Interviewer: What is the target?

Designer: An HPr family phosphocarrier protein from Bacillota, or possibly one domain of it. The binder is a nanobody.

Interviewer: The target reads: MKEITYKIKDKIGIHARPAGLLVKKASEFKSEISLSLGEKTVDAKKIFGVMSLGAKCGDEIRLAINGSDEETAQKELSAFLEENI

The starting nanobody, numbered sequentially along its chain, reads: QVQLQESGGGLVQPGGSLRLSCAASGLPSSLEDMGWFRQAPGKEREFVAMINGGDGDTDYADSVKGRFTISRDNGKNTVYLQMDSLKPEDTAVYYCAAADDYSPGERVSGLGVSWGQGTQVTVSS

Predicted complex (target, then binder):
């Protein structure tokens, strides 16, 4: 299992556009990918789930990645977050 | 093309109730989830409630848990939002939304969400 902890930089937070981009990126991987804010955890491959977190600028989110491609997913999702979130 | 029509909005006193309806047409077989979002003046659109199209599991924003109930008419493309114990902070335009599980098409710049036009809910004395 691999994890990413990331502080959101987008001033609007994870709204529809970045949520959709995150879901598309997460869906490239076979690993199970969960996204958490505080106690709430959602499937990072489901856009309504991602949007339901209500994550805002400055919130700290966690991705948990578990599967055969988890190492590649961690690297690519980390880069994705830095560029888009 | 997916089309969503909301109805049931209006003006209500604090503590009152409203029931929103959303009729969907043109849903492809891959659409699974439907839900409600809302947008107050000067704020971003926020999640309110969703219902899974398959098993009917529901989820709610913390701010509405215990007061709002989402439901879906089986075999019909209609979702409802029962809003009880309404507060002034619930004032917003409420949008029905439909998401497919994986269709990241160009429709919402690859986001896979279809939105209704919105219905105004105003909670004021």

Where does it sit?

Designer: On a largely helical face. The target's Phe48 is surrounded by binder residues from all three CDRs and the framework, with Ile47 and Met51 beside it and several lysines nearby. Every structure and outcome here is computed, by predicting the complex and assessing its interface, and none is measured.

Interviewer: Does Ala99→Leu make the binder less sticky?

Designer: Yes, it is predicted to be less sticky. This CDR3 alanine rests against the target's Phe48, and with leucine the complex has no reliable placement. Leucine is also hydrophobic, so its size is the likely trouble.

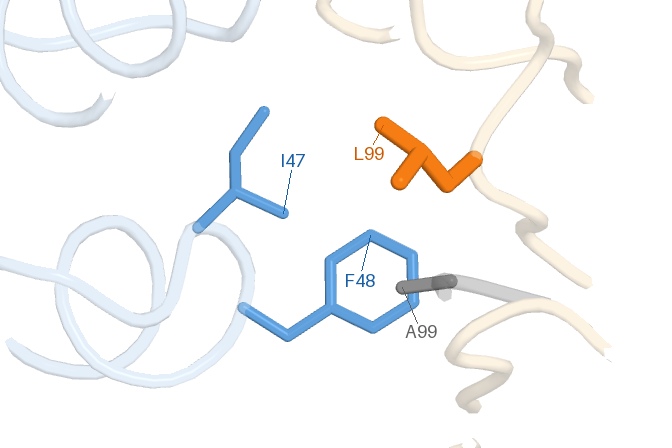
Ala99→Leu beside Ile47 and Phe48, with the old side chain gray, the new one orange and target residues blue. Dashes in these pictures mark polar contacts in a single prediction; the description keeps to bonds found in a majority of the models.

Interviewer: Up, down or flat for Glu32→Thr + Glu106→Lys + Ser109→Lys + Gly110→Tyr?

Designer: Predicted binding goes up, and this mutant becomes the current lead. Position 32 is in CDR1 and the others in CDR3. None had a lasting contact, and now only Lys106 grazes the target's Lys24. However, the binder's Asp33 gains a salt bridge to the target's Lys46. The benefit may be indirect, and no single mutation can claim it.

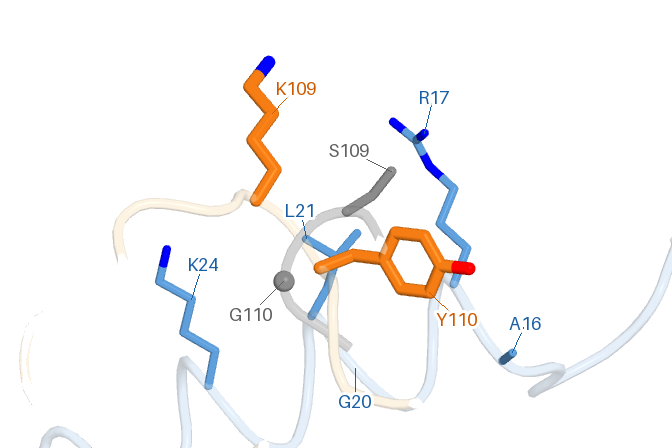
Gly110→Tyr and Ser109→Lys, with the target's Ala16, Arg17, Gly20, Leu21 and Lys24.

Interviewer: Does Ala98→Pro + Asp101→Ser + Lys106→Arg + Tyr110→Arg tighten or loosen the modelled complex?

Designer: It loosens it greatly, leaving no dependable pose. All are in CDR3. Ala98 lay lightly against the target's Phe48, and Asp101 skimmed its Val23, Lys45, Lys46 and Ile47. Proline could distort the loop, and serine removes an acid near lysines, but the effects can't be separated.

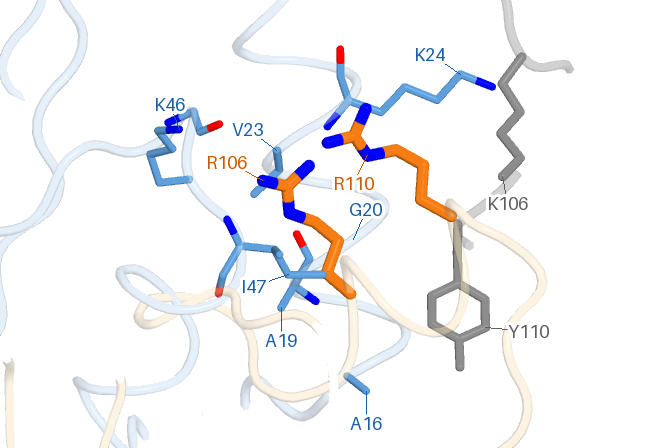
Tyr110→Arg and Lys106→Arg, overlaid on the earlier pose, with target residues including Ala16, Gly20, Val23 and Lys24.

Interviewer: Would you expect Tyr110→Trp to loosen the binder's hold?

Designer: Yes, the predicted hold loosens. Neither ring makes a lasting target contact. The binder's Tyr102 settles against the target's Ser27, but Asp33 loses its bridge to Lys46, so the larger ring may shift how the binder sits.

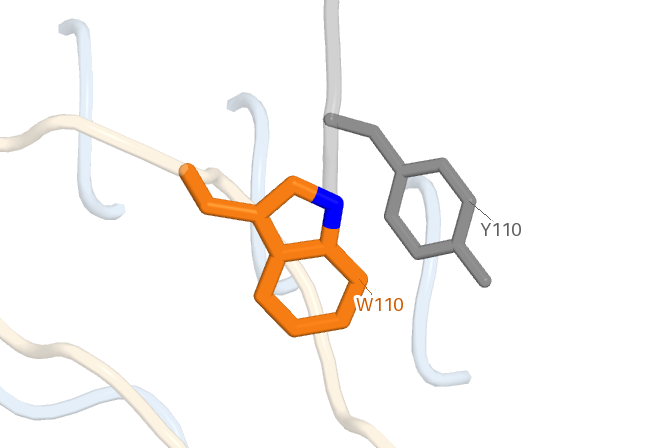
Tyr110→Trp, with the old binder overlaid on the new pose and no target residue near enough to draw.

Interviewer: Is the binder less sticky with Asp33→Pro?

Designer: Yes, in the prediction. In CDR1, Asp33 both pairs with the target's Lys46 and presses on Phe48. Proline has no charge to offer the lysine and only brushes the ring, which probably explains the drop.

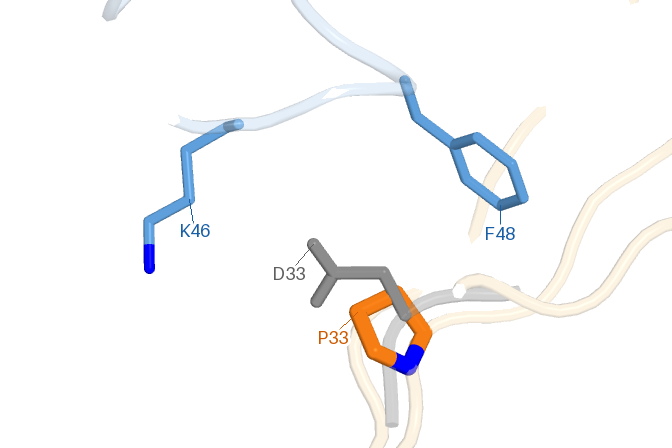
Asp33→Pro beside the target's Lys46 and Phe48.

Interviewer: Which way does binding go with Asn52→Gly + Asp59→Leu + Asp101→Ser + Lys109→Met?

Designer: Far down, by prediction, with no trustworthy pose. In CDR2, Asp59 formed a salt bridge with the target's Lys40, and Asn52 grazed Lys46. Leucine can't keep that bridge, and Asp101 loses its charge too. Removing acids from a lysine-rich site is a plausible cause.

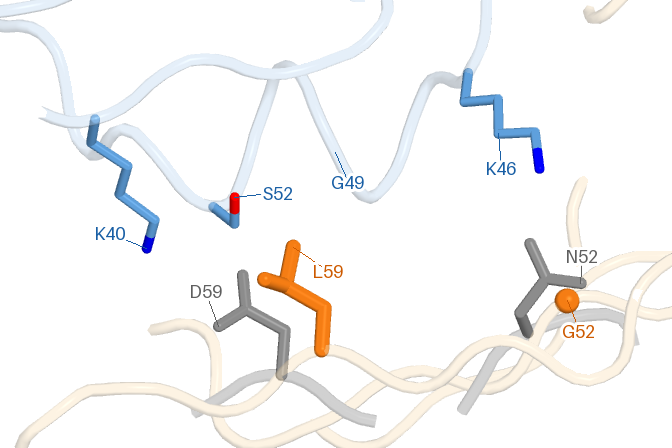
Asp59→Leu and Asn52→Gly, with the target's Lys40, Lys46, Gly49 and Ser52.

Interviewer: Tighter or looser with Met34→Trp + Gly35→Met + Asp101→Ile + Tyr110→Asp?

Designer: The modelled complex is much looser, and its arrangement uncertain. Met34 and Gly35 in CDR1 both lay just within reach of the target's Phe48. Enlarging them could crowd the ring or disturb the nanobody's core, though the CDR3 mutations may contribute.

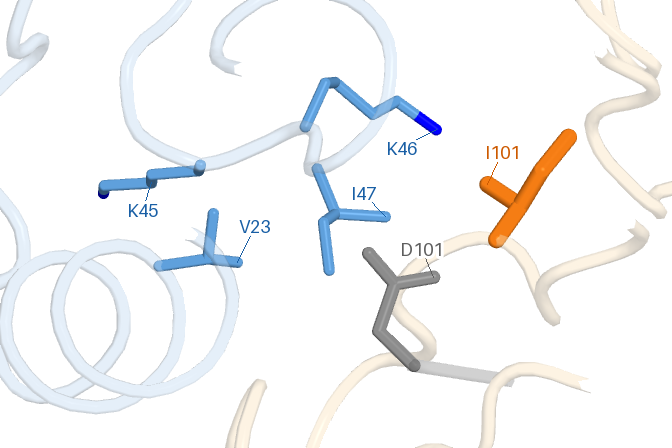
Asp101→Ile, overlaid on the earlier pose, with the target's Val23, Lys45, Lys46 and Ile47.

Interviewer: Should Asp59→Lys + Ala97→Ile + Ala99→Tyr weaken the hold?

Designer: Yes, the computed hold is far weaker, and no clear pose emerges. Both CDR3 alanines sat against the target's Phe48, so larger residues may take the space it needs. Position 59 also now offers a positive charge where the target has Lys40.

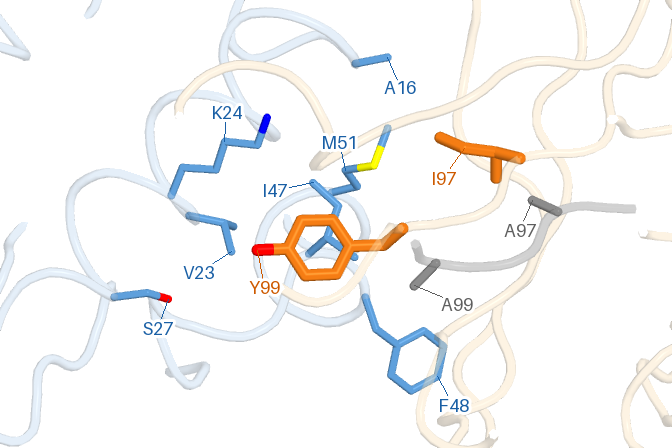
Ala99→Tyr and Ala97→Ile, with target residues including Val23, Ile47, Phe48 and Met51.

Interviewer: Does Asp33→Asn + Asp59→Tyr + Asp101→Ser + Gly112→Ala cost stickiness?

Designer: Yes, a great deal is predicted to go, along with any reliable placement. The acids that paired with the target's Lys46 and Lys40 become neutral, as does Asp101. Gly112 in CDR3 only skimmed Ile47. Lost charge pairing is my main suspect.

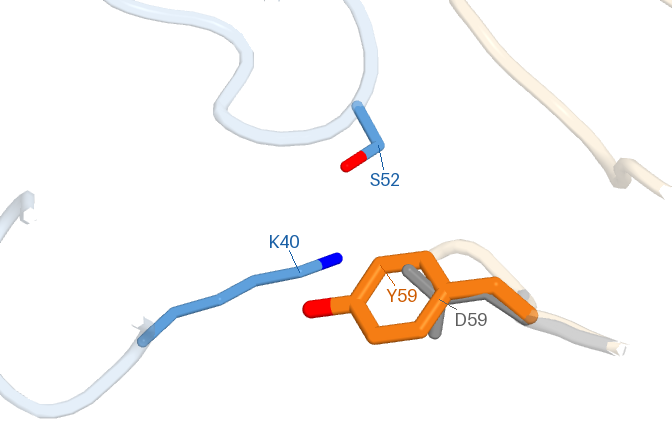
Asp59→Tyr, overlaid on the earlier pose, with the target's Lys40 and Ser52.

Interviewer: Up, down or flat for Asp33→Asn + Gly35→Tyr + Asp59→Asn + Asp101→Asn?

Designer: Sharply down in the prediction, without a settled pose. Asparagine keeps roughly the shape of aspartate but can't form a salt bridge. That would argue that charge matters, except that the tyrosine, placed next to the target's Phe48, could be disruptive by itself.

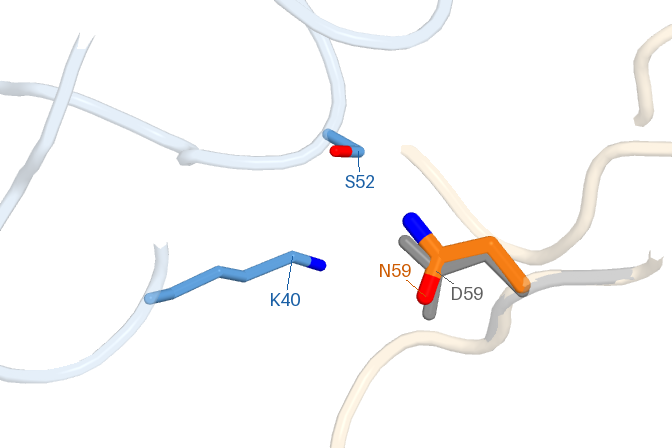
Asp59→Asn, overlaid on the earlier pose, with the target's Lys40 and Ser52.

Interviewer: What does Asp59→Trp + Ala98→Arg + Ala99→Ile do to the complex?

Designer: It loosens the modelled complex greatly, and the binder can't be placed with confidence. The partner for the target's Lys40 is gone, and two small residues by Phe48 become bulky, one of them charged. Either could be responsible.

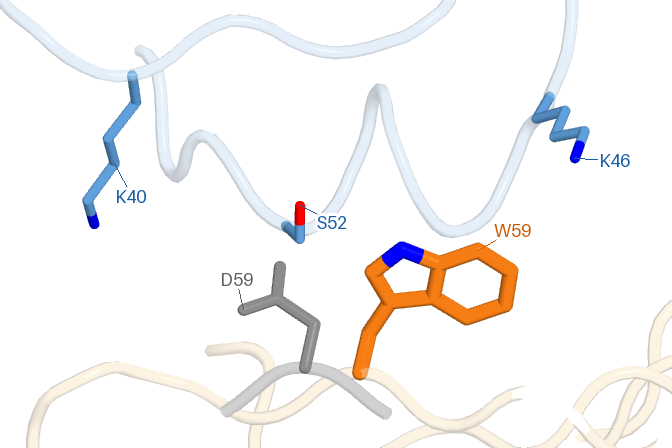
Asp59→Trp, with the target's Lys40, Lys46 and Ser52.

Interviewer: Would Ala99→Phe alone loosen the hold?

Designer: Yes, the predicted hold loosens greatly, and the pose is again unresolved. Aromatic rings can stack, but the alanine already reaches the target's Phe48. Together with the leucine mutant, this suggests there is little room at position 99.

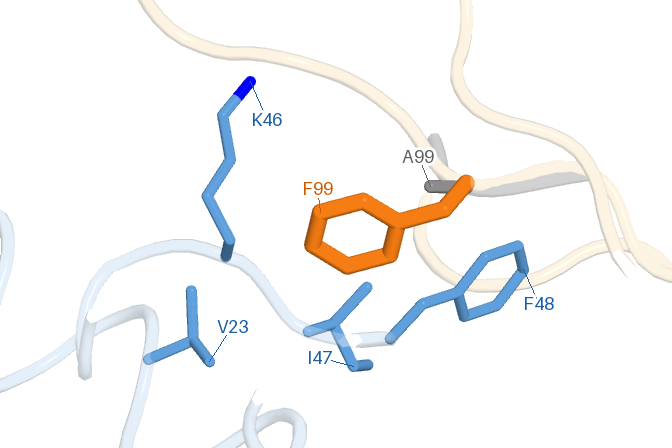
Ala99→Phe, overlaid on the earlier pose, with the target's Val23, Lys46, Ile47 and Phe48.

Interviewer: Is Met50→Ile + Ala98→Met + Tyr110→Asp less sticky?

Designer: Yes, it is computed to be less sticky. Isoleucine in CDR2 lies against the target's Phe48 as methionine did, position 98 still grazes it, and position 110 still has no lasting contact. What disappears is the bridge from the binder's Asp33 to Lys46, a possible explanation that can't be traced to one mutation.

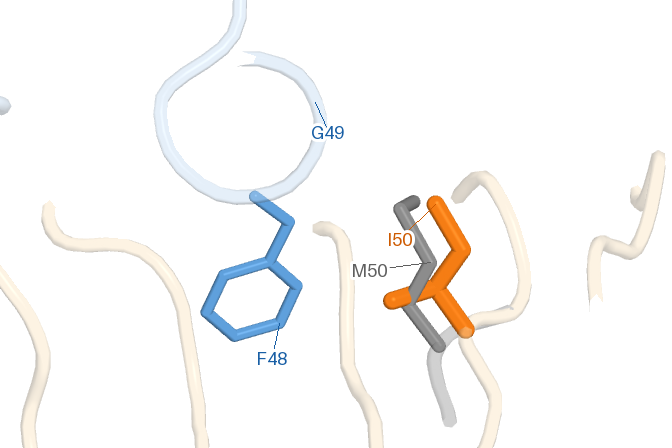
Met50→Ile beside the target's Phe48 and Gly49.

Interviewer: How does Asn52→His move binding?

Designer: Down, the prediction says, and the pose becomes doubtful. This CDR2 asparagine only brushed the target's Lys46. A bulkier ring might disturb that lysine's surroundings, but so light a contact doesn't settle the reason.

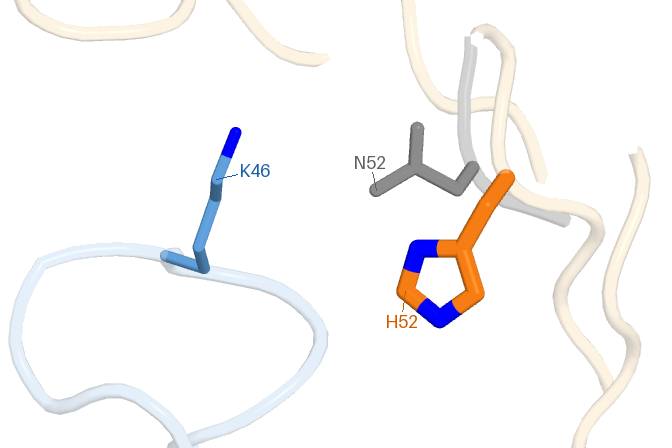
Asn52→His beside the target's Lys46.

Interviewer: Does Met34→Phe + Asp101→Ile + Val108→Pro + Gly112→Ala tighten or loosen things?

Designer: It loosens the modelled complex. Position 34 keeps its light touch on the target's Phe48, but the mutated CDR3 residues all lose theirs: 101 around Lys45 and Lys46, 108 with Lys24, and 112 with Ile47. Proline and the loss of a flexible glycine may reshape the loop.

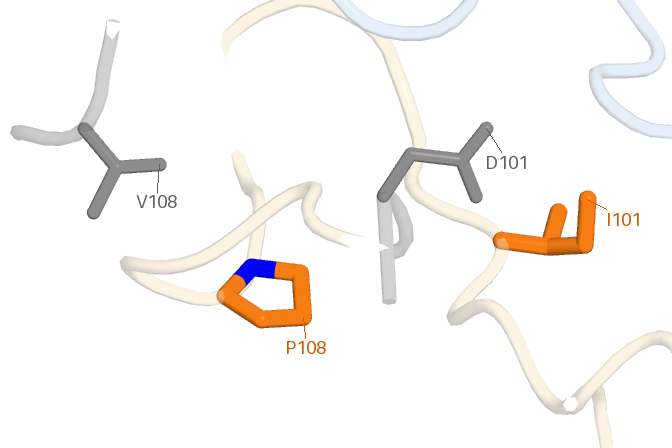
Val108→Pro and Asp101→Ile, with the old binder overlaid on the new pose and no target residue near enough to draw.

Interviewer: Would you expect Gly35→Ala to loosen the hold?

Designer: No, the predicted hold tightens, and this mutant becomes the current lead. Glycine scarcely reached the target's Phe48, whereas alanine sits snugly against it. The added methyl seems to fill a small gap, one that the methionine and tyrosine in earlier combinations may have overfilled.

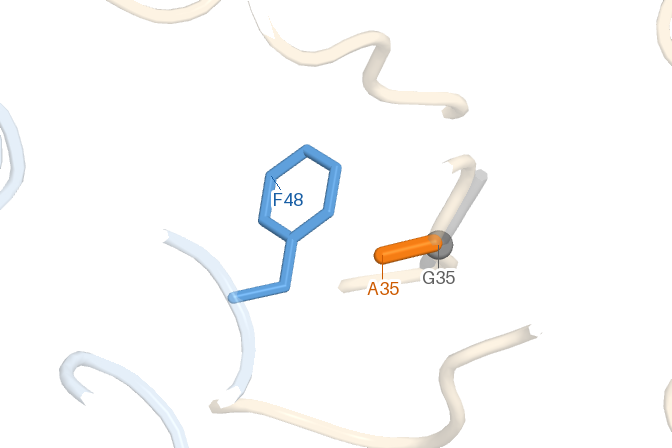
Gly35→Ala beside the target's Phe48.

Interviewer: Does Asp33→Tyr + Asp59→Ala + Tyr110→Asp reduce stickiness?

Designer: Yes, it is predicted to be far less sticky, with no credible pose. Neither replacement can keep the bridges to the target's Lys46 and Lys40. The new acid at position 110, where tyrosine now grazed Lys24, evidently doesn't compensate.

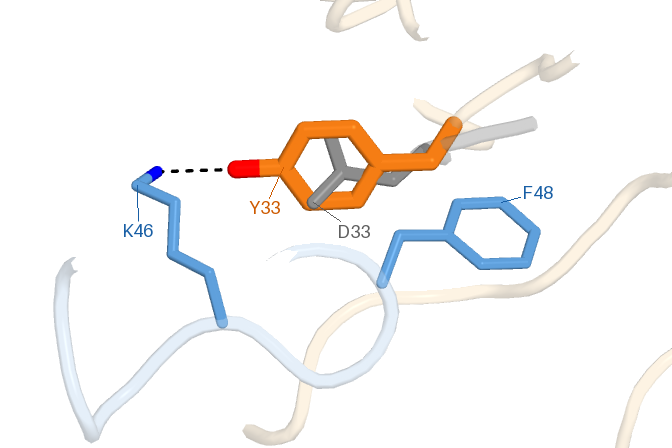
Asp33→Tyr beside the target's Lys46 and Phe48.

Interviewer: Up, down or flat for Leu31→Gly + Gly54→Lys + Leu111→Ser?

Designer: Up in the prediction, making this the current lead. Positions 31 in CDR1 and 54 in CDR2 have no lasting contact before or after. In CDR3, Leu111 lay against the target's Val23 and Lys24, while serine just brushes Ala16 and Arg17, and the binder's Tyr102 gains a contact with Gly20. The loop may be settling differently, though no mutation is isolated.

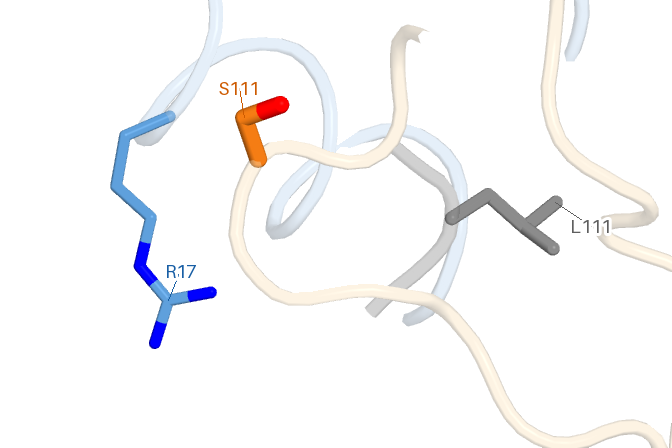
Leu111→Ser, with the old binder overlaid on the new pose, near the target's Arg17.

Interviewer: Does Tyr110→Arg tighten or loosen the complex?

Designer: It tightens the modelled complex and is kept. In the current lead, Tyr110 rests on the target's Arg17. Arginine puts a like charge there, which would normally repel, so the contacts don't explain the gain. This mutation also appeared in an earlier combination that fared badly, which shows how little a group says about each member.

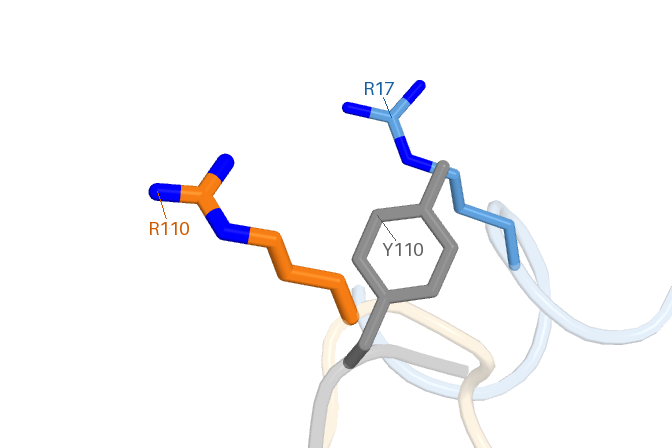
Tyr110→Arg beside the target's Arg17.

Interviewer: Which design is best overall?

Designer: That one, carrying Leu31→Gly + Glu32→Thr + Gly35→Ala + Gly54→Lys + Glu106→Lys + Ser109→Lys + Gly110→Arg + Leu111→Ser. It is predicted to bind far better than the start, with a confidently modelled interface. Its sequence is: QVQLQESGGGLVQPGGSLRLSCAASGLPSSGTDMAWFRQAPGKEREFVAMINGKDGDTDYADSVKGRFTISRDNGKNTVYLQMDSLKPEDTAVYYCAAADDYSPGKRVKRSGVSWGQGTQVTVSS

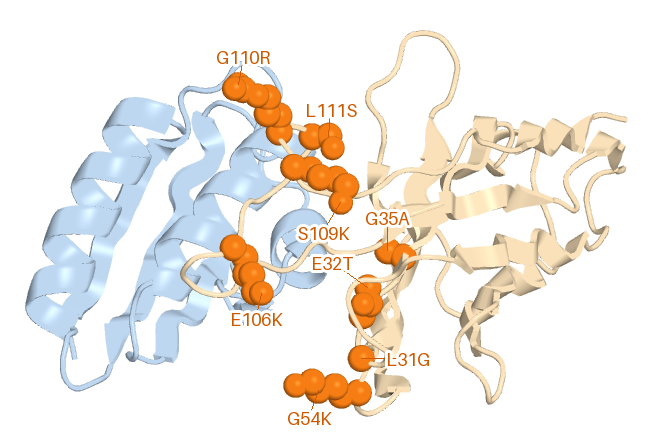
The whole final complex, with the target pale blue, the binder pale orange and side chains that differ from the start as orange spheres.

Interviewer: So what does this target want from a binder?

Designer: The predictions favor a close-fitting pocket for the target's Phe48, lined by the binder's Asp33, Ala35, Phe37, Met50, Ala97 and Val113. Alanine suits position 35 better than glycine. Position 99 should stay small, since every larger residue there fares worse.

They also favor aspartates at 33 and 59, paired with the target's Lys46 and Lys40, although 59 is only ever changed in combination. The same caution applies to keeping Asp101. Around the edge, the binder's framework Phe37, Phe47 and Trp115 cover the target's Met51, Ser52 and Ala16, while its Tyr102 lies over Gly20, Val23 and Ile47, and its Val108 against Lys24.

Positions 110 and 111 can be polar, with arginine favored at 110 in the final setting for reasons that remain unclear. What the predictions disfavor is crowding the target's Phe48, putting histidine at binder position 52, or removing the acids that face the target's lysines.